Researcher: The target is an MABP domain-containing protein from Bdelloidea, and the binder is a nanobody. Residues are numbered straight along each chain shown.
Target: MSETHLPITGICLVAKPSNVPTGYHCIRKAFDDTNRDADLMQDSLLERKDRFLCITRAWPLTDMRTLGSDCARVLEDVKIINERDNPPANYTGLTYTSDTREKGTVKKLICVKIVERQGGMKCICDIIFLYRTKRPPQFYTLIGDINVESLSEPNS
Starting binder, the first reference: EVQLVESGGGLVQAGGSLRLSCAASGRTSSIDVMGWFRQAPGKERTFVARINIGDGSTYYADSVKGRFTISRDNAKNTVYLQMNSLKPEDTAIYYCAAENIINPAFFIRYWGQGTQVTVSS

Modelled complex:
């Protein structure tokens, strides 16, 4: 079975796709143009540094429980806010890159909410990068824009 | 970063016991949890047991509960897996893992090289 139906359990930014943490997958290419990197800072007028989003669906070792029921913490929501604003309660900002410990993004801040999984709760199982279109594919919802690029997540 | 070295594997008869050790070195103060996984030939790596470094709490896969015990050295940085009542289906390469939880959204896992355990019938 495809792993994309499993909830995301971890997320980070890297400056280089070659520095993806063990067990993470880098969102490397745009969904709507596989010749384009999914670089969150690709067209930034303010900076020329690359930024890539990486995700994992592995269960954190601290959350290991009986098979099939109780991955304790999953990605519930993603928001993109202005960097001048504080993240909402219970969100973690992707403030800096995991590999270079540099500022993550400029102008905008990606905030993620990781919560204990409960029955009937929606959780996010995938994130894609759209380069040109603002129309996400079927079963995806647009999260927001970073520079001229967009992030989208599945509806469920 | 963090390096993990397993030891204590070997050949043992069914019903026997074996004790695995995992020594952590490097930036060990950042380790939040340690544990064991195993991988039988042709199979995926599966969870066995873990211990949280801060509070000492443990958790076990159903297949080993009651037979295996994970523990840590009081001096730090070494964890053990006591394996009792071994069965042939416990035959696998056993991998130590350590995990650093950086923030609620980001964790990093480190792996050891593995140690072979073979249980003969």
């Amino acid at each position: 079975m495809s792993e994309t139906h499993l909830p995301i359990t971890g997320i980070c930014l890297v400056a280089k796709p070659s520095n993806v943490p063990t067990g993470y997958h880098c969102i490397r290419k745009a969904f709507d143009d596989t010749n384009r990197d999914a670089d969150l800072m690709q067209d930034s007028l303010l900076e020329r540094k690359d930024r890539f989003l990486c995700i994992t669906r592995a269960w954190p070792l601290t959350d290991m429980r009986t098979l099939g029921s109780d991955c304790a913490r999953v990605l519930e929501d993603v928001k993109i806010i202005n960097e001048r604003d504080n993240p909402p309660a219970n969100y973690t900002g992707l403030t800096y890159t995991s590999d270079t410990r540099e500022k993550g993004t400029v102008k905008k801040l990606i905030c993620v909410k990781i919560v204990e999984r409960q029955g009937g709760m929606k959780c996010i199982c995938d994130i894609i990068f759209l380069y040109r279109t603002k129309r996400p594919p079927q079963f995806y919802t647009l999260i927001g824009d970073i520079n001229v690029e967009s992030l989208s997540e599945p509806n469920s | 970063e963090v390096q993990l070295v397993e030891s204590g594997g070997g050949l043992v008869q069914a019903g026997g016991s074996l004790r695995l050790s995992c020594a952590a070195s490097g930036r060990t103060s950042s380790i939040d949890v340690m544990g064991w996984f195993r991988q039988a030939p042709g199979k995926e790596r599966t969870f066995v047991a873990r211990i949280n470094i801060g509070d000492g709490s443990t958790y076990y896969a159903d297949s080993v509960k009651g037979r295996f015990t994970i523990s840590r050295d009081n001096a730090k940085n070494t964890v053990y897996l006591q394996m009792n009542s071994l069965k042939p289906e416990d035959t696998a390469i056993y991998y130590c893992a350590a995990e650093n939880i950086i923030n609620p959204a980001f964790f990093i896992r480190y792996w050891g090289q593995g140690t072979q355990v073979t249980v003969s019938s």
The structures and effects discussed here are computed, not measured: likely, but unverified, predictions from a structural model.
Trial 1 pairs M34->L in CDR1 with R109->Y in CDR3. Keep or toss, binding-wise?

Modeller: Toss; predicted binding worsens by a large margin. In the reference, the side chain of binder R109 hydrogen-bonds to the backbone of the target's W59. Y109 loses that bond and only grazes target T22, W59 and L61. M34 had just a slight contact with L61, and L34 has none that lasts. Binder F47 and R50 also come away from L61, and Y59 from M64, while A105 gains I114. The lost hydrogen bond probably matters, though the two changes can't be separated. The reference stays.

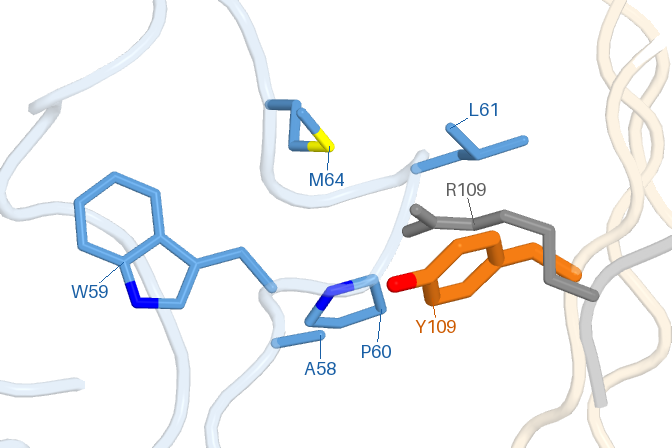
Close-up of R109->Y, with the old side chain gray, the new one orange and target residues A58, W59, P60, L61 and M64 blue. Each close-up shows one of several predicted models, with close polar atoms joined by dashes; the text follows the consensus of the predictions, so the two can differ.

Researcher: Trial 2 is V33->I in CDR1 with F106->A in CDR3. Could the pair boost the binder's predicted affinity for the target?

Modeller: No, it likely reduces binding. I33 rests against target L61 and T62 just as V33 did. F106 is a ring set among the target's C12, P21, Y24 and S98; A106 keeps only light contact with I11, C12 and Y24. Binder I108 gains P21 and R109 gains L61. A plausible reason for the drop is that alanine is too small to replace the ring. The reference stays.

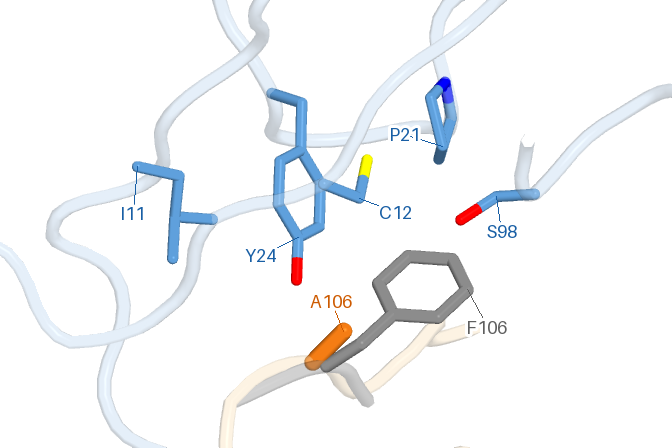
Close-up of F106->A with target residues I11, C12, P21, Y24 and S98.

Researcher: Trial 3 makes two CDR3 changes, E99->R and P104->L. What's the binding verdict?

Modeller: Unfavorable: much weaker predicted binding. In the reference, E99 lies against target P60 and L61, and its side chain hydrogen-bonds to the backbone of L61. P104 lightly meets R73, T92 and I114. The model can't place the variant reliably, so its contacts can't explain the result. The E99 change does reverse a charge, but its share of the loss is unknown. The reference stays.

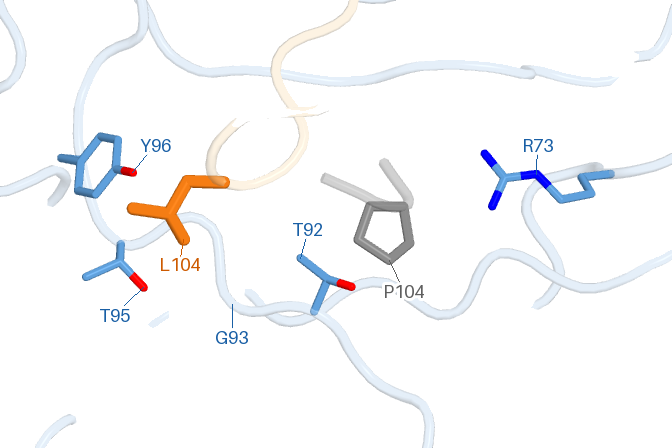
Close-up of P104->L, laid onto the earlier design's pose, with target residues R73, T92, G93, T95 and Y96.

Researcher: Trial 4 changes two CDR3 neighbors, A105->Q and F106->E. Keep or toss?

Modeller: Toss; predicted binding worsens sharply. Q105 keeps the backbone-to-backbone hydrogen bond that A105 makes with target I11, and its longer side chain reaches I11, L94, V112 and I114. E106 still touches C12 and hydrogen-bonds to S98, but it gives up P21 and Y24. Binder N103 loses T92, while I108 gains P21. Swapping an aromatic ring for a charged side chain probably costs more than the new contacts return. The reference stays.

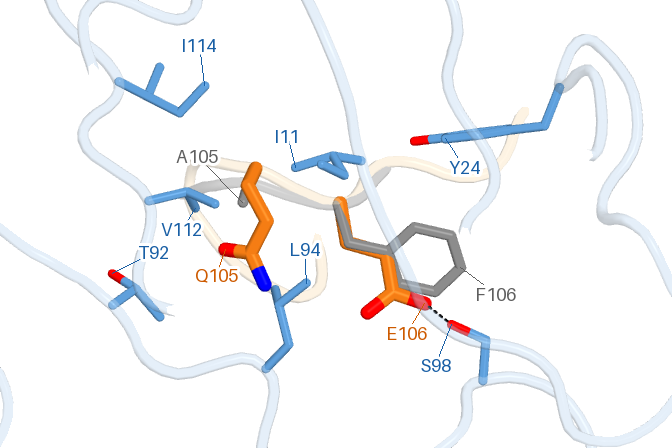
Close-up of A105->Q and F106->E with target residues I11, Y24, T92, L94, S98, V112 and I114.

Researcher: Trial 5 joins V33->Q in CDR1 with R109->N in CDR3. Could that raise the predicted affinity?

Modeller: Yes, it likely boosts binding. N109 keeps the side-chain hydrogen bond to the backbone of target W59 and also touches L61. Q33 keeps T62 but leaves L61. Around them, binder A97 gains L61, F107 gains W59 and I108 gains P21, while F47 and R50 lose L61 and Y59 loses M64. One likely reason is that asparagine, though shorter and uncharged, can still make the W59 bond. The pair's credit is shared, and both Q33 and N109 go into the new reference.

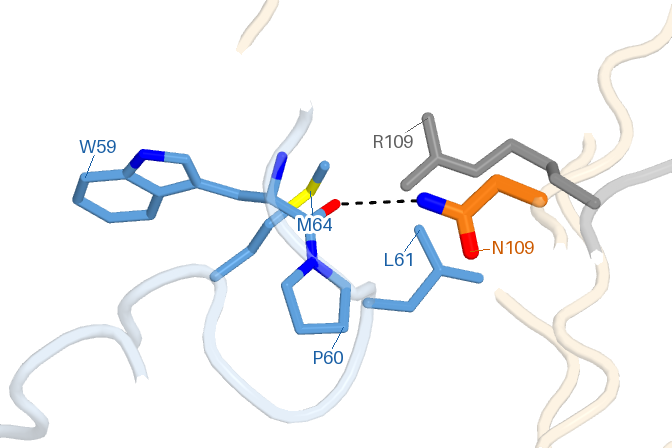
Close-up of R109->N with target residues W59, P60, L61 and M64.

Researcher: Trial 6 combines R50->S in CDR2 with A97->L in CDR3. What's the verdict?

Modeller: Favorable: stronger predicted binding. R50 made only slight contact with target L61, T62 and M64; S50 settles on L61 and hydrogen-bonds to R65. L97 stays on L61, as A97 did, with a larger hydrophobic side chain. Binder Q33 regains L61, Y59 gains R65 and Y110 gains T22. Removing a positive charge beside the target's own R65 may help, but the trial doesn't isolate it. S50 and L97 join Q33 and N109 in the reference.

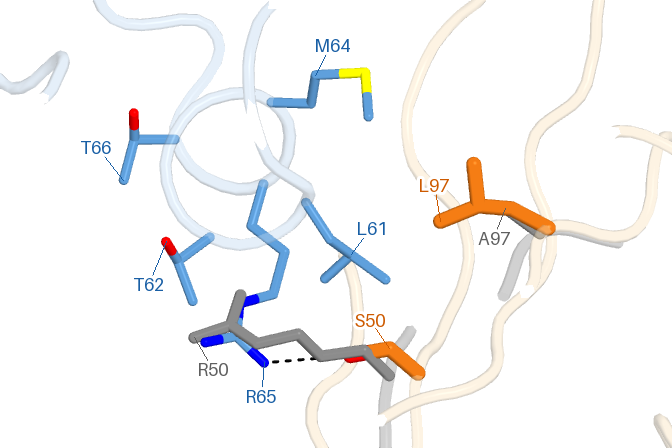
Close-up of R50->S and A97->L with target residues L61, T62, M64, R65 and T66.

Researcher: Trial 7 is P104->I with F107->R, both in CDR3. Keep or toss?

Modeller: Toss; predicted binding falls a long way. F107 sits among target T9, T56, W59 and P60, and its backbone hydrogen-bonds to Y24. R107 keeps the Y24 bond and P60, and its side chain bonds to the backbone of T9, but T56 and W59 are lost. I104 makes firmer contact with R73 and I114 than P104 did, while A105 loses T92. R107 also ends up near the target's R73, and that repulsion between like charges is a likely cost. The reference stays.

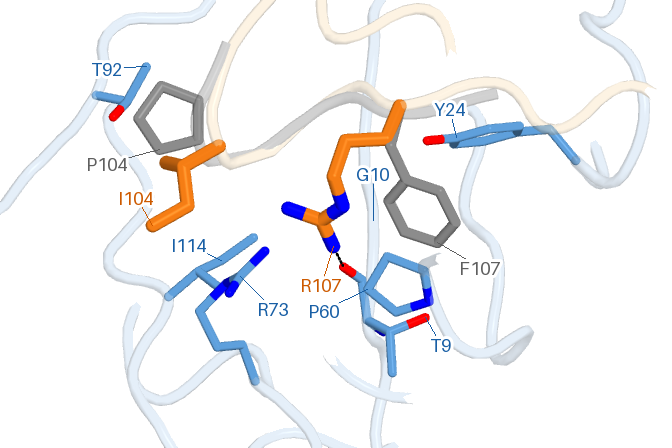
Close-up of F107->R and P104->I with target residues T9, G10, Y24, P60, R73, T92 and I114.

Researcher: Trial 8 changes F107->L and I108->Y, side by side in CDR3. Could they strengthen predicted binding?

Modeller: No, they likely reduce it severely. In the reference, F107 fills the space by T9, T56, W59 and P60, and I108 lies on target P21 and T22. The variant's placement is too uncertain to read, so the contacts don't say which change does the harm or how. The reference stays.

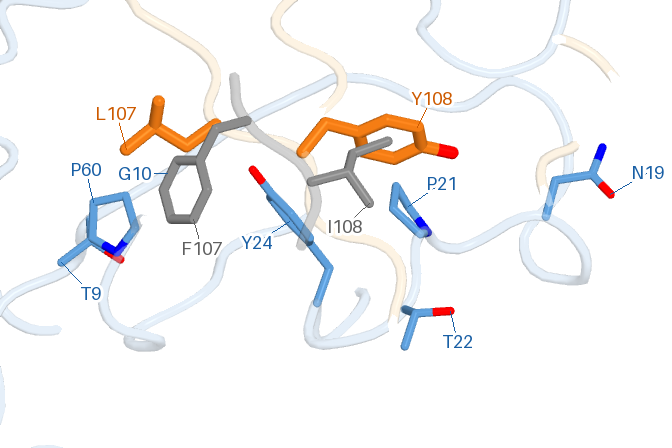
Close-up of F107->L and I108->Y with target residues T9, G10, N19, P21, T22, Y24 and P60.

Researcher: Trial 9 returns CDR1 to valine with Q33->V and adds F106->A in CDR3. What's the verdict?

Modeller: Unfavorable: much weaker predicted binding. V33 still touches target L61, as Q33 did, but S50 loses it. A106 gives up P21 and S98 and only skims I11, C12 and Y24. The missing aromatic bulk at 106 is a likely contributor, with the share due to V33 unresolved. The reference stays.

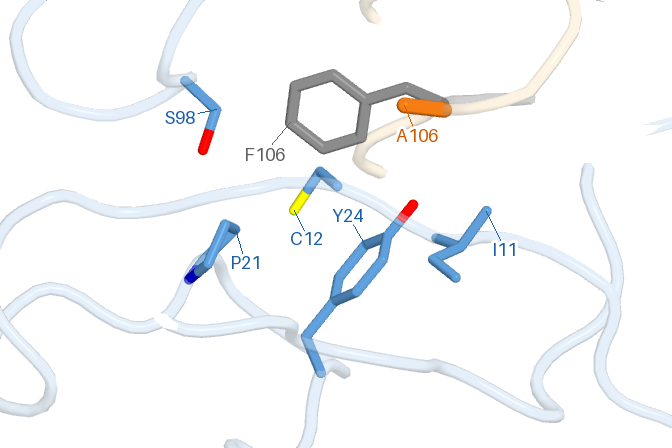
Close-up of F106->A with target residues I11, C12, P21, Y24 and S98.

Researcher: Trial 10 is L97->I with Y110->G, both in CDR3. Keep or toss?

Modeller: Toss; predicted binding drops heavily. L97 normally covers target L61, and Y110 touches T22. Glycine has no side chain to replace the tyrosine, but the variant has no dependable pose, so the contacts leave the cause open. The reference stays.

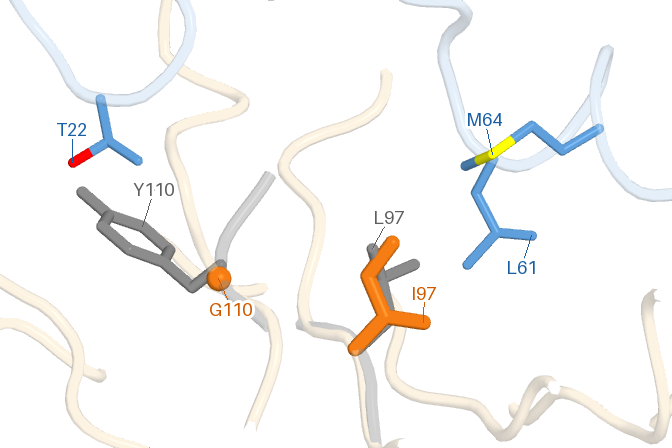
Close-up of L97->I and Y110->G, laid onto the earlier design's pose, with target residues T22, L61 and M64.

Researcher: Trial 11 takes P104->N and F106->W in CDR3. Could a larger aromatic at 106, with N104, improve predicted affinity?

Modeller: No, it likely reduces binding by a wide margin. Yet W106 meets the same target residues as F106: C12, P21, Y24 and S98. N104 repeats P104's light contacts with R73, T92 and I114. Binder Q33 even gains a hydrogen bond to R65, and the one listed loss is N103 from T92. These contacts don't account for so large a drop. The reference stays.

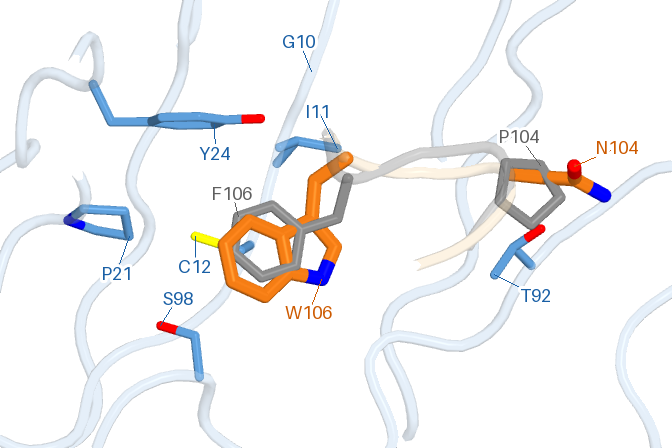
Close-up of F106->W and P104->N with target residues G10, I11, C12, P21, Y24, T92 and S98.

Researcher: Trial 12 pairs A105->S with F107->L in CDR3. What's the binding verdict?

Modeller: Unfavorable: much weaker predicted binding. S105 keeps the backbone pairing with target I11 and adds a side-chain hydrogen bond to the backbone of I11, but leaves T92. L107 keeps its backbone bond to Y24 and its contact with P60, yet loses T9, T56 and W59. Q33 gains a bond to R65. Leucine's lack of an aromatic ring probably hurts at 107, though S105 may contribute. The reference stays.

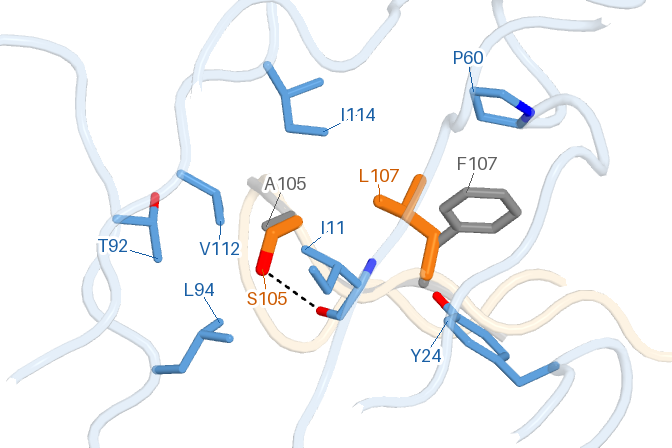
Close-up of A105->S and F107->L with target residues I11, Y24, P60, T92, L94, V112 and I114.

Researcher: Trial 13 is E99->L with N109->M, again in CDR3. Keep or toss?

Modeller: Toss; predicted binding worsens. L99 has no lasting contact with the target, so E99's bond to the L61 backbone disappears. M109 lies on A58, W59 and P60 but loses N109's bond to the W59 backbone. The pose shifts too: binder Q33 leaves L61, F37 leaves M64 and F47 leaves R65. Replacing two hydrogen-bonding side chains with hydrophobic ones is the likely problem. The reference stays.

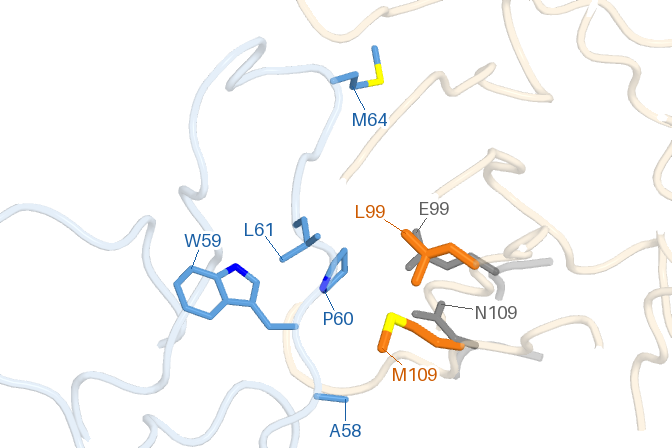
Close-up of N109->M and E99->L with target residues A58, W59, P60, L61 and M64.

Researcher: Trial 14 trims two CDR3 side chains, L97->A and F106->A. Could this boost predicted binding?

Modeller: No, it likely reduces binding. A97 still touches target L61, but A106 has only faint contact with I11, C12 and Y24. Q33 gains hydrogen bonds to T62 and R65, and E99 gains one to T62. Against that, Q33 and S50 leave L61, and Y110 leaves T22. Lost hydrophobic bulk probably outweighs the added polar bonds. The reference stays.

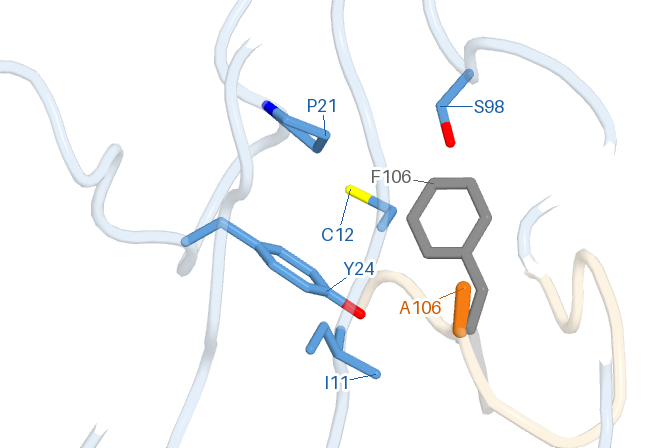
Close-up of F106->A with target residues I11, C12, P21, Y24 and S98.

Researcher: Trial 15 sets A105->V beside F106->A in CDR3. What's the verdict?

Modeller: Indifferent: no real change in predicted binding. V105 keeps the backbone pairing with I11 and the contact with T92, and its side chain adds I11, V112 and I114 on the target. A106 again makes only light contact. F107 gains A58 but loses T9, and N103 loses T92. The extra hydrophobic contact from valine may offset the missing ring. With no gain, neither change is carried forward.

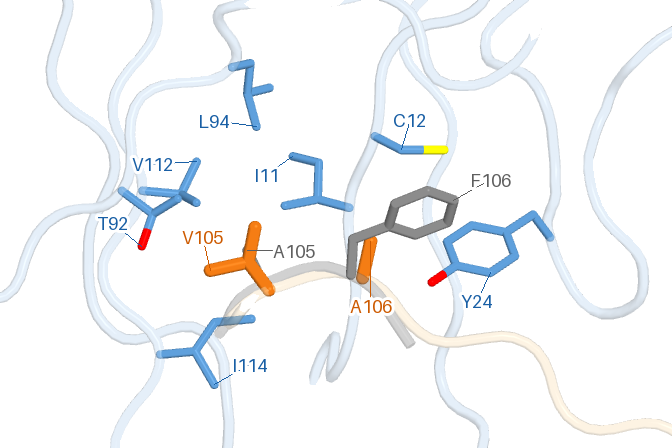
Close-up of A105->V and F106->A with target residues I11, C12, Y24, T92, L94, V112 and I114.

Researcher: Trial 16 is P104->L with I108->Q in CDR3. Keep or toss?

Modeller: Toss; predicted binding worsens. L104 has the same light contacts as P104. Q108 stays on target P21 but loses T22, while Q33 gains hydrogen bonds to T62 and R65. Polar glutamine may suit this spot beside a proline less well than isoleucine, though L104 could share the blame. The reference stays.

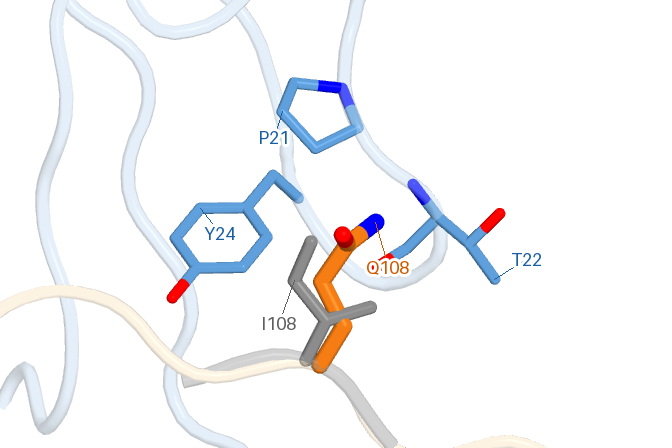
Close-up of I108->Q with target residues P21, T22 and Y24.

Researcher: Trial 17 places two histidines in CDR3, P104->H and F107->H. Could they raise predicted affinity?

Modeller: No, they likely reduce binding. H104 touches what P104 touched. H107 keeps T9, P60 and the backbone bond to Y24, and its side chain bonds to the backbone of A58, but it loses T56 and W59. Q33 again gains bonds to T62 and R65. Histidine is a smaller, more polar ring than phenylalanine, which may explain the poorer fit. The reference stays.

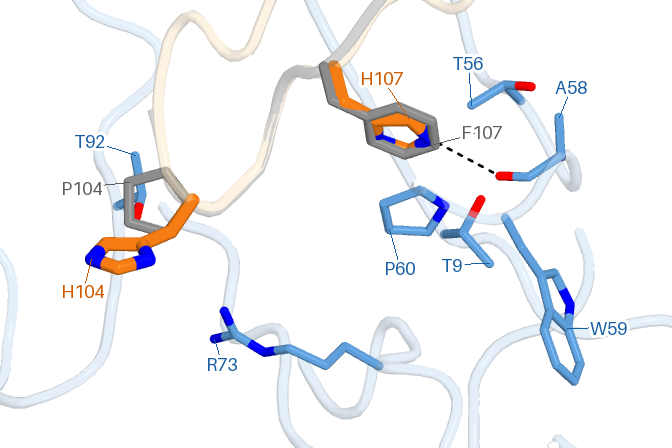
Close-up of F107->H and P104->H with target residues T9, T56, A58, W59, P60, R73 and T92.

Researcher: Trial 18 joins Y59->H in CDR2 with F106->I in CDR3. What's the verdict?

Modeller: Unfavorable: weaker predicted binding. H59 stays on target R65 and adds a hydrogen bond to it. I106 holds C12 but loses P21, Y24 and S98. Isoleucine is hydrophobic but not aromatic, so the lost ring is the likelier cause, without proof. The reference stays.

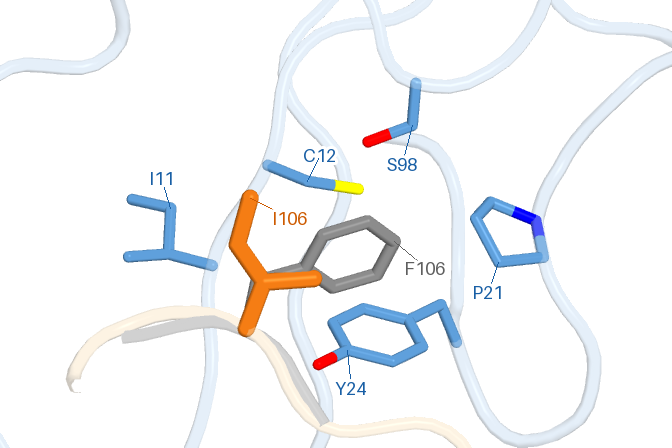
Close-up of F106->I with target residues I11, C12, P21, Y24 and S98.

Researcher: Which design stands at the end?

Modeller: The reference from trial 6, carrying V33->Q, R50->S, A97->L and R109->N. Its predicted binding is far stronger than the starting design's.
Final binder: EVQLVESGGGLVQAGGSLRLSCAASGRTSSIDQMGWFRQAPGKERTFVASINIGDGSTYYADSVKGRFTISRDNAKNTVYLQMNSLKPEDTAIYYCLAENIINPAFFINYWGQGTQVTVSS

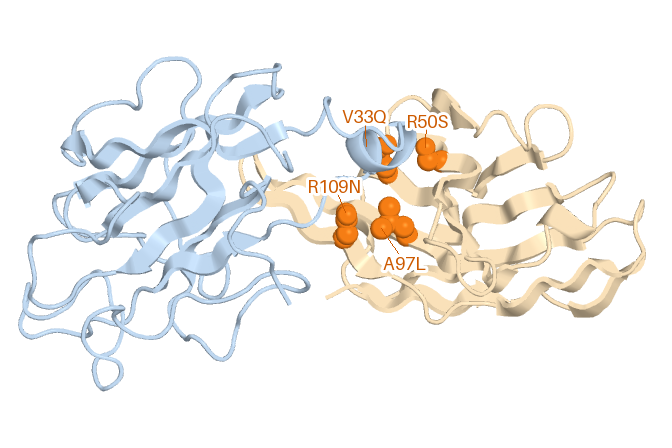
The whole final complex, with the target pale blue, the binder pale orange and the side chains that differ from the start shown as orange spheres.

Researcher: So what does this target want from a binder?

Modeller: The predictions favor a CDR3 that carries most of the interface, with phenylalanine at 106 and 107. F106 sits by target C12, P21, Y24 and S98; F107 by T9, T56, W59 and P60. No replacement at either position improves predicted binding, though every one was tried alongside another change. Alanine at 106 breaks even only beside V105, so a hydrophobic side chain at 105 may be worth exploring with F106 kept.

They also favor side chains that hydrogen-bond to the target's backbone: E99 to L61, and N109 to W59. Around L61, leucine at 97 and small, polar serine at 50 arrive together in a better design, as do Q33 and N109, so credit within each pair stays open. Isoleucine at 108 suits P21 and T22 better than the alternatives tried, with the same caveat.

What to avoid is positive charge near the target's R65 and R73, and trading the CDR3 aromatics for small, charged or merely aliphatic side chains. Extra hydrogen bonds from Q33 don't rescue such trades. Nor does matching contacts guarantee success, as W106 with N104 shows. At 104, none of the replacements tried comes with a gain, so proline remains the safer choice.